# Engineering an antibody Fv against cytochrome c2

The target is cytochrome c2 from *Rubrivivax gelatinosus*: ATPAELATKAGCAVCHQPTAKGLGPSYQEIAKKYKGQAGAPALMAERVRKGSVGIFGKLPMTPTPPARISDADLKLVIDWILKTP

The starting Fv, numbered sequentially along each chain: VH: QVQLQESGPGLVKPSETLSLTCTVSGFSVSTATLHWVRQAPGKGLEWLGVIYFGGWTAYNTPFTSRLTISVDTSKNQFSLKLSSVTAADTAVYYCARTDSFVIDHWGQGTLVTVSS VL: EIVLTQSPDFQSVTPKEKVTITCRASQSVYTLLHWYQQKPDQSPKLLIKHATTLESGIPSRFSGSGSGTDFTLTINSLEAEDAATYYCQQDDSLPYTFGQGTKLEIK

Predicted structure:
Amino acid sequence: ATPAELATKAGCAVCHQPTAKGLGPSYQEIAKKYKGQAGAPALMAERVRKGSVGIFGKLPMTPTPPARISDADLKLVIDWILKTP
Amino acid sequence: QVQLQESGPGLVKPSETLSLTCTVSGFSVSTATLHWVRQAPGKGLEWLGVIYFGGWTAYNTPFTSRLTISVDTSKNQFSLKLSSVTAADTAVYYCARTDSFVIDHWGQGTLVTVSS
Amino acid sequence: EIVLTQSPDFQSVTPKEKVTITCRASQSVYTLLHWYQQKPDQSPKLLIKHATTLESGIPSRFSGSGSGTDFTLTINSLEAEDAATYYCQQDDSLPYTFGQGTKLEIK
């Protein structure tokens, strides 16, 4: 499955669009924030797994458990997001 | 209840590896996000690195080639190894835990002196 | 790397006065800014999380405000036990960073 398909199956697309802001930031906005940070994939994975508050806005991001996306597939999705132009 | 305790040698020779262990209680290292932070005598706090829930690590830029953070789930411990130390690495070393998305518990700290 | 700049570096204060410490981030950290107190020879202790939320067990004379790049820790009616060094810390972006610290001494 493509990273886009994995992200949709995991529920990421409910809040995140490639270039337009939805309930959450676009993948483009996410990529912009994290590019240049050493260790960004680890921080992103942590925030996906545990959720987050106060980033990009007031709406919290809810946790995404391993049952919805494996660690290996999550890595593929994160790497794909970080390549967003 | 939640407690973290640093242990290891207080004196390390230059060019050797500084090795510290943090023993935790009141929670499992396997479900926690854990940090090392240091403080040189009379100086401020310096974040060294983290091991996130799930085993992923990130290190502060100056330490990426010298620092390893790892967990031992069977002993409920996590560790720091810092290679090729110099006198500039003399500091109090703290282990710490993140809860509620913030570092909320710290160990008592252990002084490590790097000296011939 | 996000630099956190605290002001002042040092302040000598009288009990019962109001004390204000500022922290300025070199870029927005949203509300991912936390305040710690460190007394001599002790570990840091969390005071304020997420810019404004008082940690459980911390006296109500402590408060935090701000978002984005400008943050303030306030101590209303300073007490003698508040003599300490105070640090802001951000965990918005890697590497995580601390401010340089603000030392408060009691006159």

All structures and binding outcomes here are computational estimates, and none has been measured.

## Round 1: VH Y52->F

In the VH Y52->F variant, predicted binding is about as strong as in the parent sequence, the best design so far. The tyrosine rests against A42, L43 and E46 on a target helix. Phenylalanine has no reliable modelled position, but the tie suggests that the hydroxyl is dispensable. Only improvements are carried forward, so tyrosine stays.

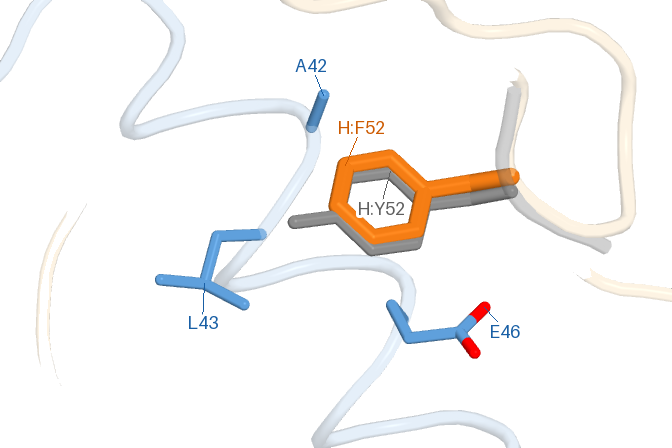
VH Y52->F near target A42, L43 and E46, with the old side chain gray, the new one orange and target residues blue. Dashes in these pictures mark polar contacts in a single prediction; some don't hold up in repeat predictions, and the text doesn't count them.

## Round 2: VL S93->Y

The modelled interaction of the VL S93->Y variant loses strength against the parent sequence. Serine hydrogen-bonds to target Q37, whereas the tyrosine cannot be placed with confidence. Both carry a hydroxyl, but a bulky ring may fit poorly beside this target loop.

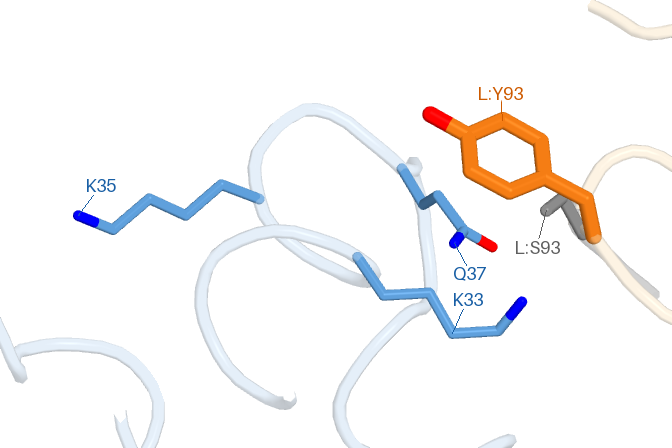
VL S93->Y with target K33, K35 and Q37.

## Round 3: VL Y30->L

The predicted outcome of VL Y30->L is a loss of binding. In CDR-L1, the tyrosine lies against target I55 and F56. Leucine's contacts are uncertain, but its branched side chain may cover this hydrophobic patch less well than a flat ring.

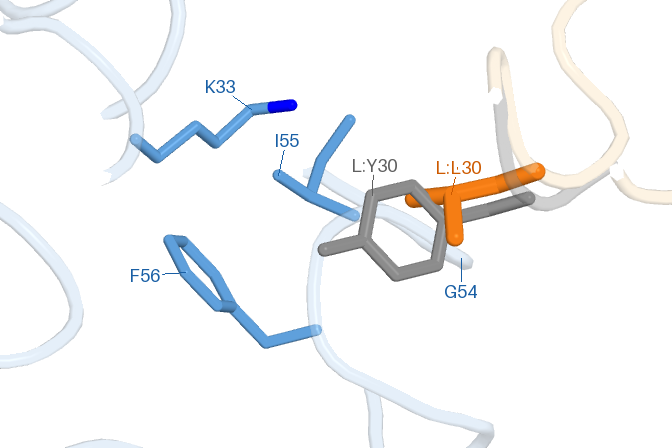
VL Y30->L with target G54, I55 and F56.

## Round 4: VH W56->V, VL T31->L, VL D92->Q

Combining VH W56->V, VL T31->L and VL D92->Q is worth a look, because it impairs predicted binding. In the parent sequence, VH W56 covers target P41, A42 and A45, while VL T31 grazes target G54. VL D92 forms a salt bridge with target K33 and a backbone hydrogen bond with target R47. The variant's placement is unreliable, though losing either the large ring or the charge could be costly.

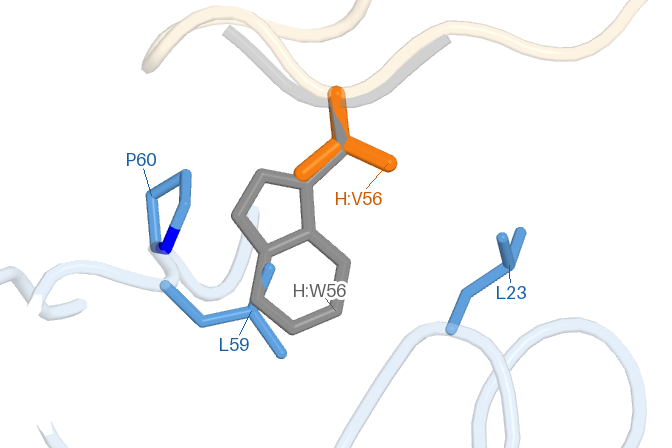
VH W56->V with target L23, L59 and P60, the old binder superimposed on the new pose.

## Round 5: VH Y52->M, VH W56->I, VL S93->N

With VH Y52->M, VH W56->I and VL S93->N, computed binding is weaker than in the parent sequence. Aliphatic chains replace the CDR-H2 rings that flank target A42, and a longer amide replaces the serine bonded to target Q37. No dependable arrangement emerges. Lost aromatic packing is a plausible cause, but the three effects cannot be separated.

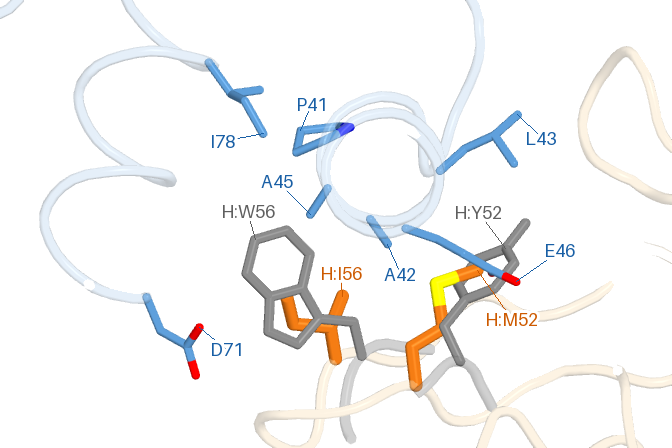
VH Y52->M and VH W56->I with target P41, A42, L43, A45 and E46.

## Round 6: VH D99->S, VL T31->N, VL D92->Y

The interaction made by the VH D99->S, VL T31->N and VL D92->Y variant is predicted to lose strength. VH D99 has no consistent target partner, and VL T31 only brushes target G54. Suspicion therefore falls on VL D92, whose salt bridge to target K33 tyrosine cannot reproduce, although the new contacts are unresolved.

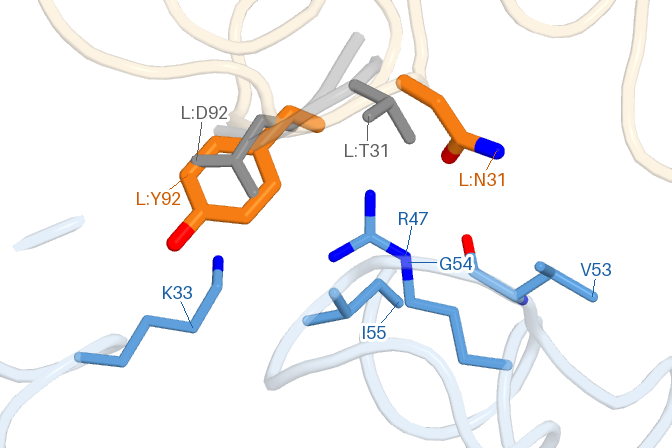
VL D92->Y and VL T31->N with target K33, R47 and G54.

## Round 7: VL Y96->W

For VL Y96->W, the computed result is poorer engagement of the target. The CDR-L3 tyrosine only just reaches target L43, and the tryptophan's position is uncertain. The contacts do not explain this loss.

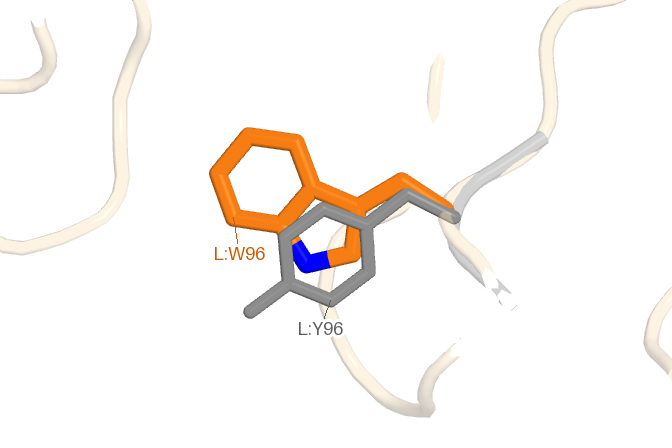
VL Y96->W, the old binder superimposed on the new pose, with no target residue close enough to draw.

## Round 8: VH W56->V, VL Y30->L, VL D92->W

The set VH W56->V, VL Y30->L and VL D92->W merits attention because it weakens modelled binding. It removes the rings lying on target A42 and I55, along with the charge facing target K33, and yields no trustworthy geometry. VL Y30->L is unfavorable alone in round 3, so it may account for part of the loss.

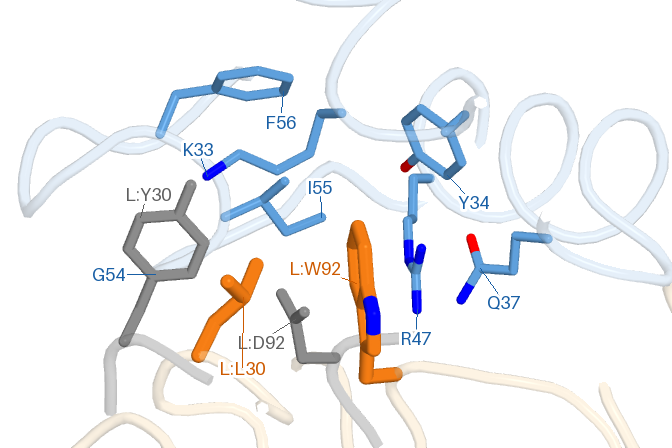
VL D92->W and VL Y30->L with target K33, R47, I55 and F56.

## Round 9: VH Y52->F, VH F101->G, VL D92->Y

In the variant carrying VH Y52->F, VH F101->G and VL D92->Y, expected binding is weaker than in the parent sequence. VH F101 in CDR-H3 presses on target K50, G51 and S52, and glycine has no side chain to take its place. The new contacts are unknown. Since VH Y52->F alone is neutral, the likelier causes are this missing bulk or the missing salt bridge to target K33.

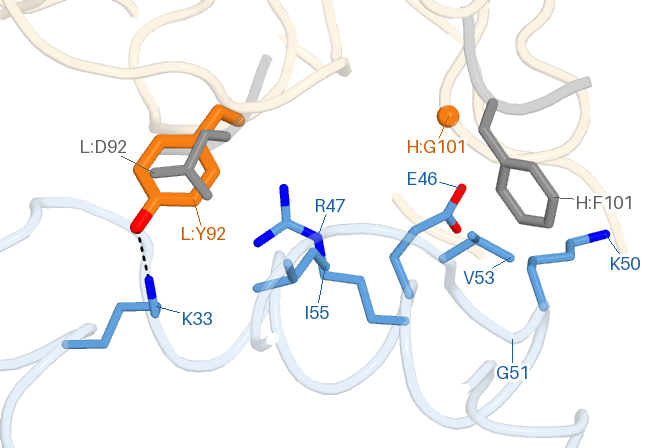
VL D92->Y and VH F101->G with target K33, R47, K50 and G51.

## Round 10: VH W56->K

The predicted interaction of the VH W56->K variant loses strength against the parent sequence. Tryptophan offers a broad face to the small, nonpolar target residues P41, A42 and A45. Lysine is not reliably placed, but a narrow, charged chain is probably a poor match for that surface.

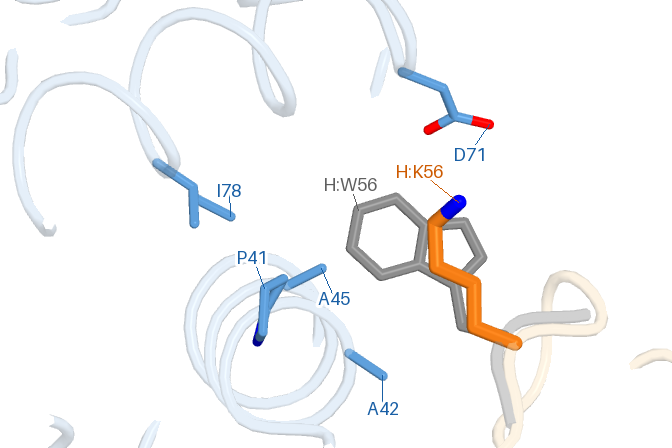
VH W56->K with target P41, A42, A45 and D71.

## Round 11: VH T57->Y, VH F101->Y, VL Y30->K

The outcome of VH T57->Y, VH F101->Y and VL Y30->K is a loss in predicted binding. These mutations enlarge a residue that skims target A42, add a hydroxyl to the ring on target G51, and put a charge where tyrosine meets target I55 and F56. The last seems the least compatible chemically, but the model is too uncertain to assign blame.

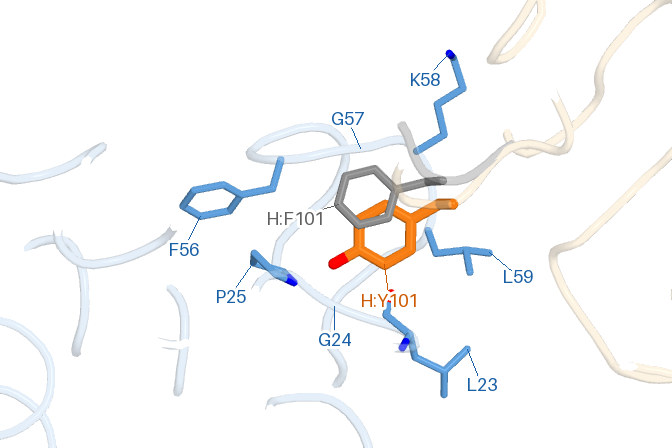
VH F101->Y with target L23, P25, F56 and K58, the old binder superimposed on the new pose.

## Round 12: VH W56->Y, VH F101->W, VL Y96->L

Together, VH W56->Y, VH F101->W and VL Y96->L are instructive because they impair computed binding. The ring on target A42 shrinks, the ring on target G51 grows, and the ring near target L43 disappears. Their replacements have no well-defined contacts. Keeping these positions broadly hydrophobic appears to be insufficient, so shape may matter too.

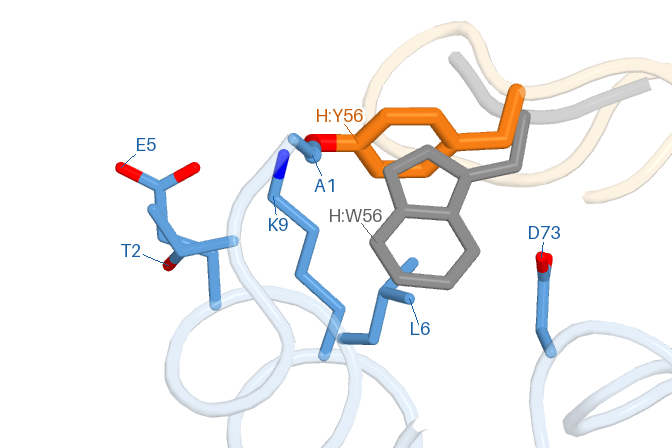
VH W56->Y with target T2, E5, L6 and K9, the old binder superimposed on the new pose.

## Round 13: VH F53->S

In the VH F53->S variant, predicted binding is stronger than in the parent sequence. Phenylalanine leans on target K50, whereas serine makes only glancing contact with target E46 and K50. VH T33 also loses its hydrogen bond to target K50, so the contacts alone do not explain the gain. This charged part of the helix may prefer a polar neighbor to a hydrophobic ring. The mutation enters the parent sequence.

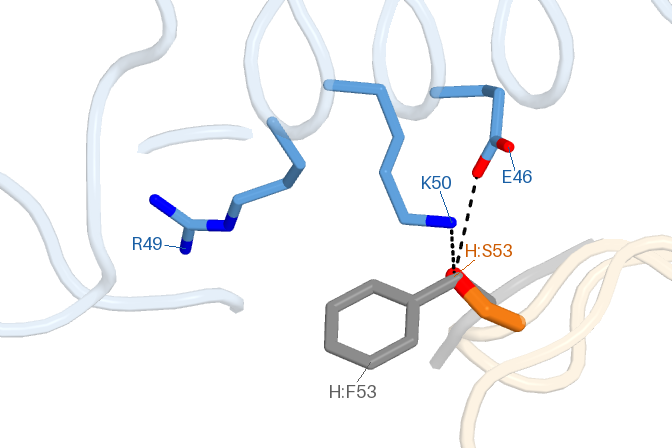
VH F53->S with target E46, R49 and K50.

## Round 14: VH Y52->F, VH A58->V, VH D104->L

The modelled interaction of the VH Y52->F, VH A58->V and VH D104->L variant gains slightly in strength. VH F52 keeps the packing on target A42, L43 and E46. Valine settles against target G39, which alanine hardly reaches, while VH position 104 has no steady target contact before or after.

Elsewhere, VH S53 gains a backbone hydrogen bond to target E46, VH F101 and VL H50 meet target V53, and VL S93 loses its hydrogen bond to target Q37. Valine's extra bulk may help, but its contribution is not isolated. All three mutations are carried forward.

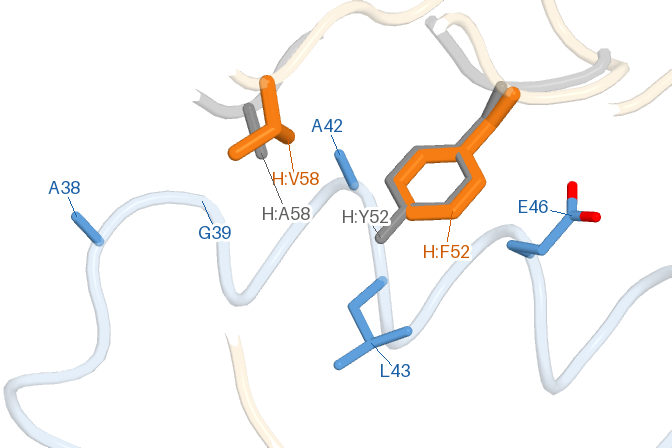
VH Y52->F and VH A58->V with target G39, A42, L43 and E46.

## Round 15: VH F52->E, VH F101->L, VL Y30->G

The predicted result of VH F52->E, VH F101->L and VL Y30->G is a large loss of binding. Glutamate replaces a ring lying on target A42, L43 and E46, and its charge may repel the last of these. Glycine gives up the side-chain contact with target F56, and leucine replaces the ring on target G51, S52 and V53. Without a credible model of the complex, each mutation's share remains unknown.

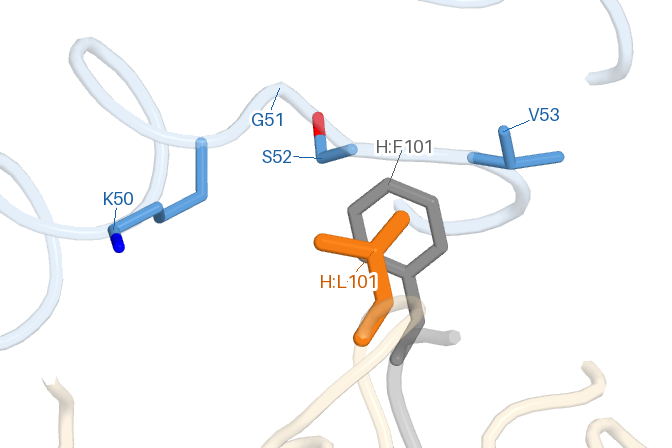
VH F101->L with target K50, G51, S52 and V53.

## Round 16: VH T33->S

VH T33->S deserves a look because it leaves predicted binding about the same. Both residues hydrogen-bond to target E46, suggesting that the shared hydroxyl matters more than threonine's methyl group. Packing against target V53 passes from VH F101 to VL L32. The parent sequence keeps threonine.

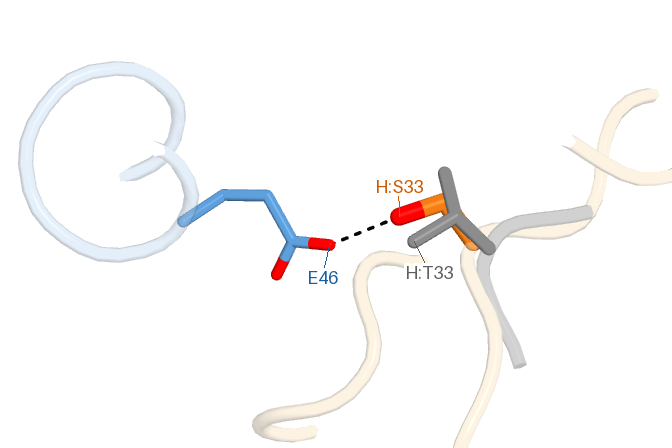
VH T33->S with target E46.

## Round 17: VH V58->A, VL S93->T

With VH V58->A and VL S93->T, modelled binding is weaker than in the parent sequence. Alanine gives up the contact with target G39, while threonine sits against target Q37, which serine now only brushes. VH W56 gains contact with target D71, and VH F101 loses target V53. The result fits a useful role for valine without proving it, and neither mutation is kept.

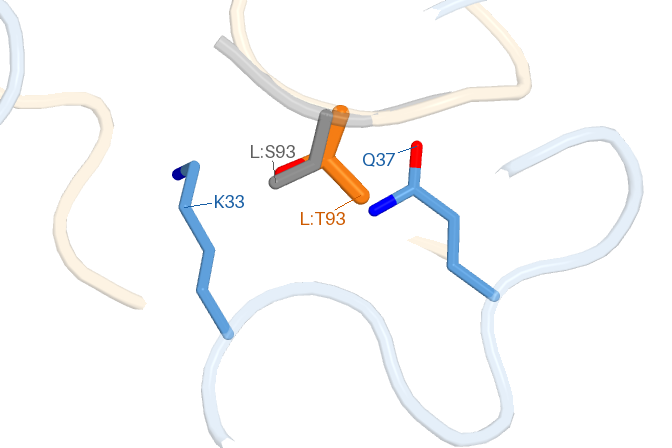
VL S93->T with target K33 and Q37.

## Round 18: VH F101->L, VL T31->I

The interaction made by the VH F101->L and VL T31->I variant is predicted to gain strength over the parent sequence. Leucine retains the contacts with target G51, S52 and V53 and adds target K50. Isoleucine rests on target G54, where threonine has no lasting contact, and VH T33 gains packing against target E46.

Branched aliphatic chains may fit this glycine-rich loop well, although neither mutation can be credited alone. The result also suggests that the loss in round 15 comes mainly from the mutations accompanying leucine there. Both changes are retained.

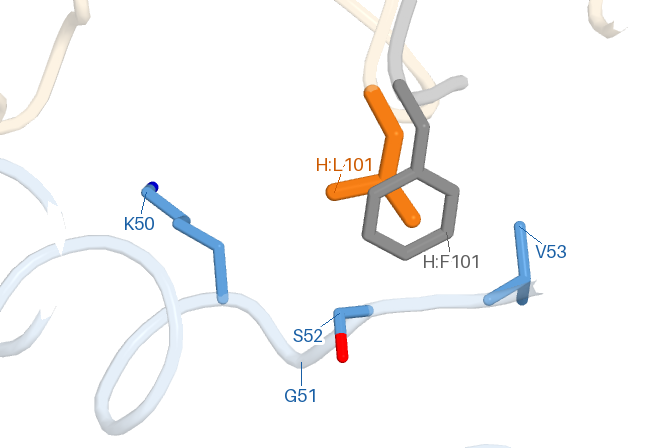
VH F101->L with target K50, G51, S52 and V53.

## Round 19: VH S53->E

The computed outcome of VH S53->E is essentially no change in binding. Serine's hydrogen bonding to target E46 gives way to a salt bridge with target K50, and VH T33 regains its hydrogen bond to that lysine. One set of polar interactions appears to offset the other, and serine stays.

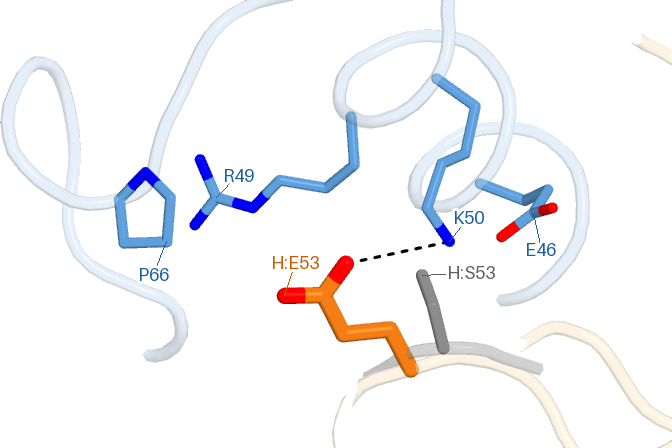
VH S53->E with target E46, R49 and K50.

## The final design and what the target wants

The best design comes from round 18: VH: QVQLQESGPGLVKPSETLSLTCTVSGFSVSTATLHWVRQAPGKGLEWLGVIFSGGWTVYNTPFTSRLTISVDTSKNQFSLKLSSVTAADTAVYYCARTDSLVILHWGQGTLVTVSS VL: EIVLTQSPDFQSVTPKEKVTITCRASQSVYILLHWYQQKPDQSPKLLIKHATTLESGIPSRFSGSGSGTDFTLTINSLEAEDAATYYCQQDDSLPYTFGQGTKLEIK

It carries VH Y52->F, VH F53->S, VH A58->V, VH F101->L, VH D104->L and VL T31->I. Its predicted binding is far better than that of the starting Fv, and its interface is modelled with moderate confidence.

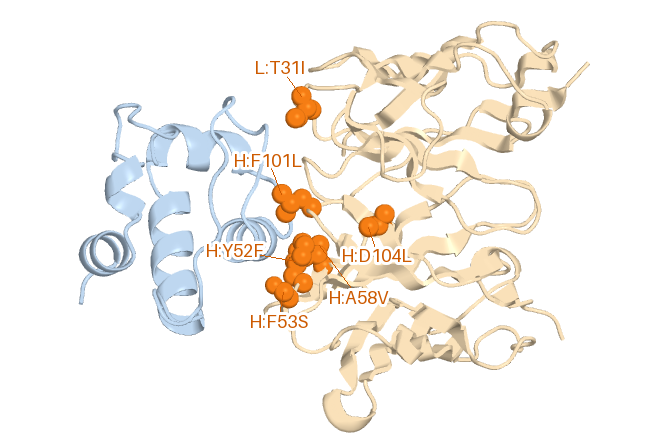
The final complex, with the target pale blue, the binder pale orange and side chains that differ from the start as orange spheres.

Along the target helix from P41 to K50, the predictions favor aromatic residues at VH 52 and VH 56 over the nonpolar surface. Beside the charged target E46 and K50, they favor a small hydroxyl residue at VH 33 and a polar one, serine or glutamate, at VH 53.

On the target loops, they favor tyrosine at VL 30 against target I55. Branched hydrophobic residues also appear to suit VH 58 at target G39, VH 101 at target G51 to V53, and VL 31 at target G54, although this evidence comes from combined mutations. Aspartate at VL 92 pairs with target K33, while VL D91, D92 and L94 provide backbone hydrogen bonding to target R47 or Q37.

The predictions disfavor phenylalanine at VH 53, lysine at VH 56, leucine at VL 30, tyrosine at VL 93 and tryptophan at VL 96. Less directly, they argue against placing an acid at VH 52 or removing the one at VL 92.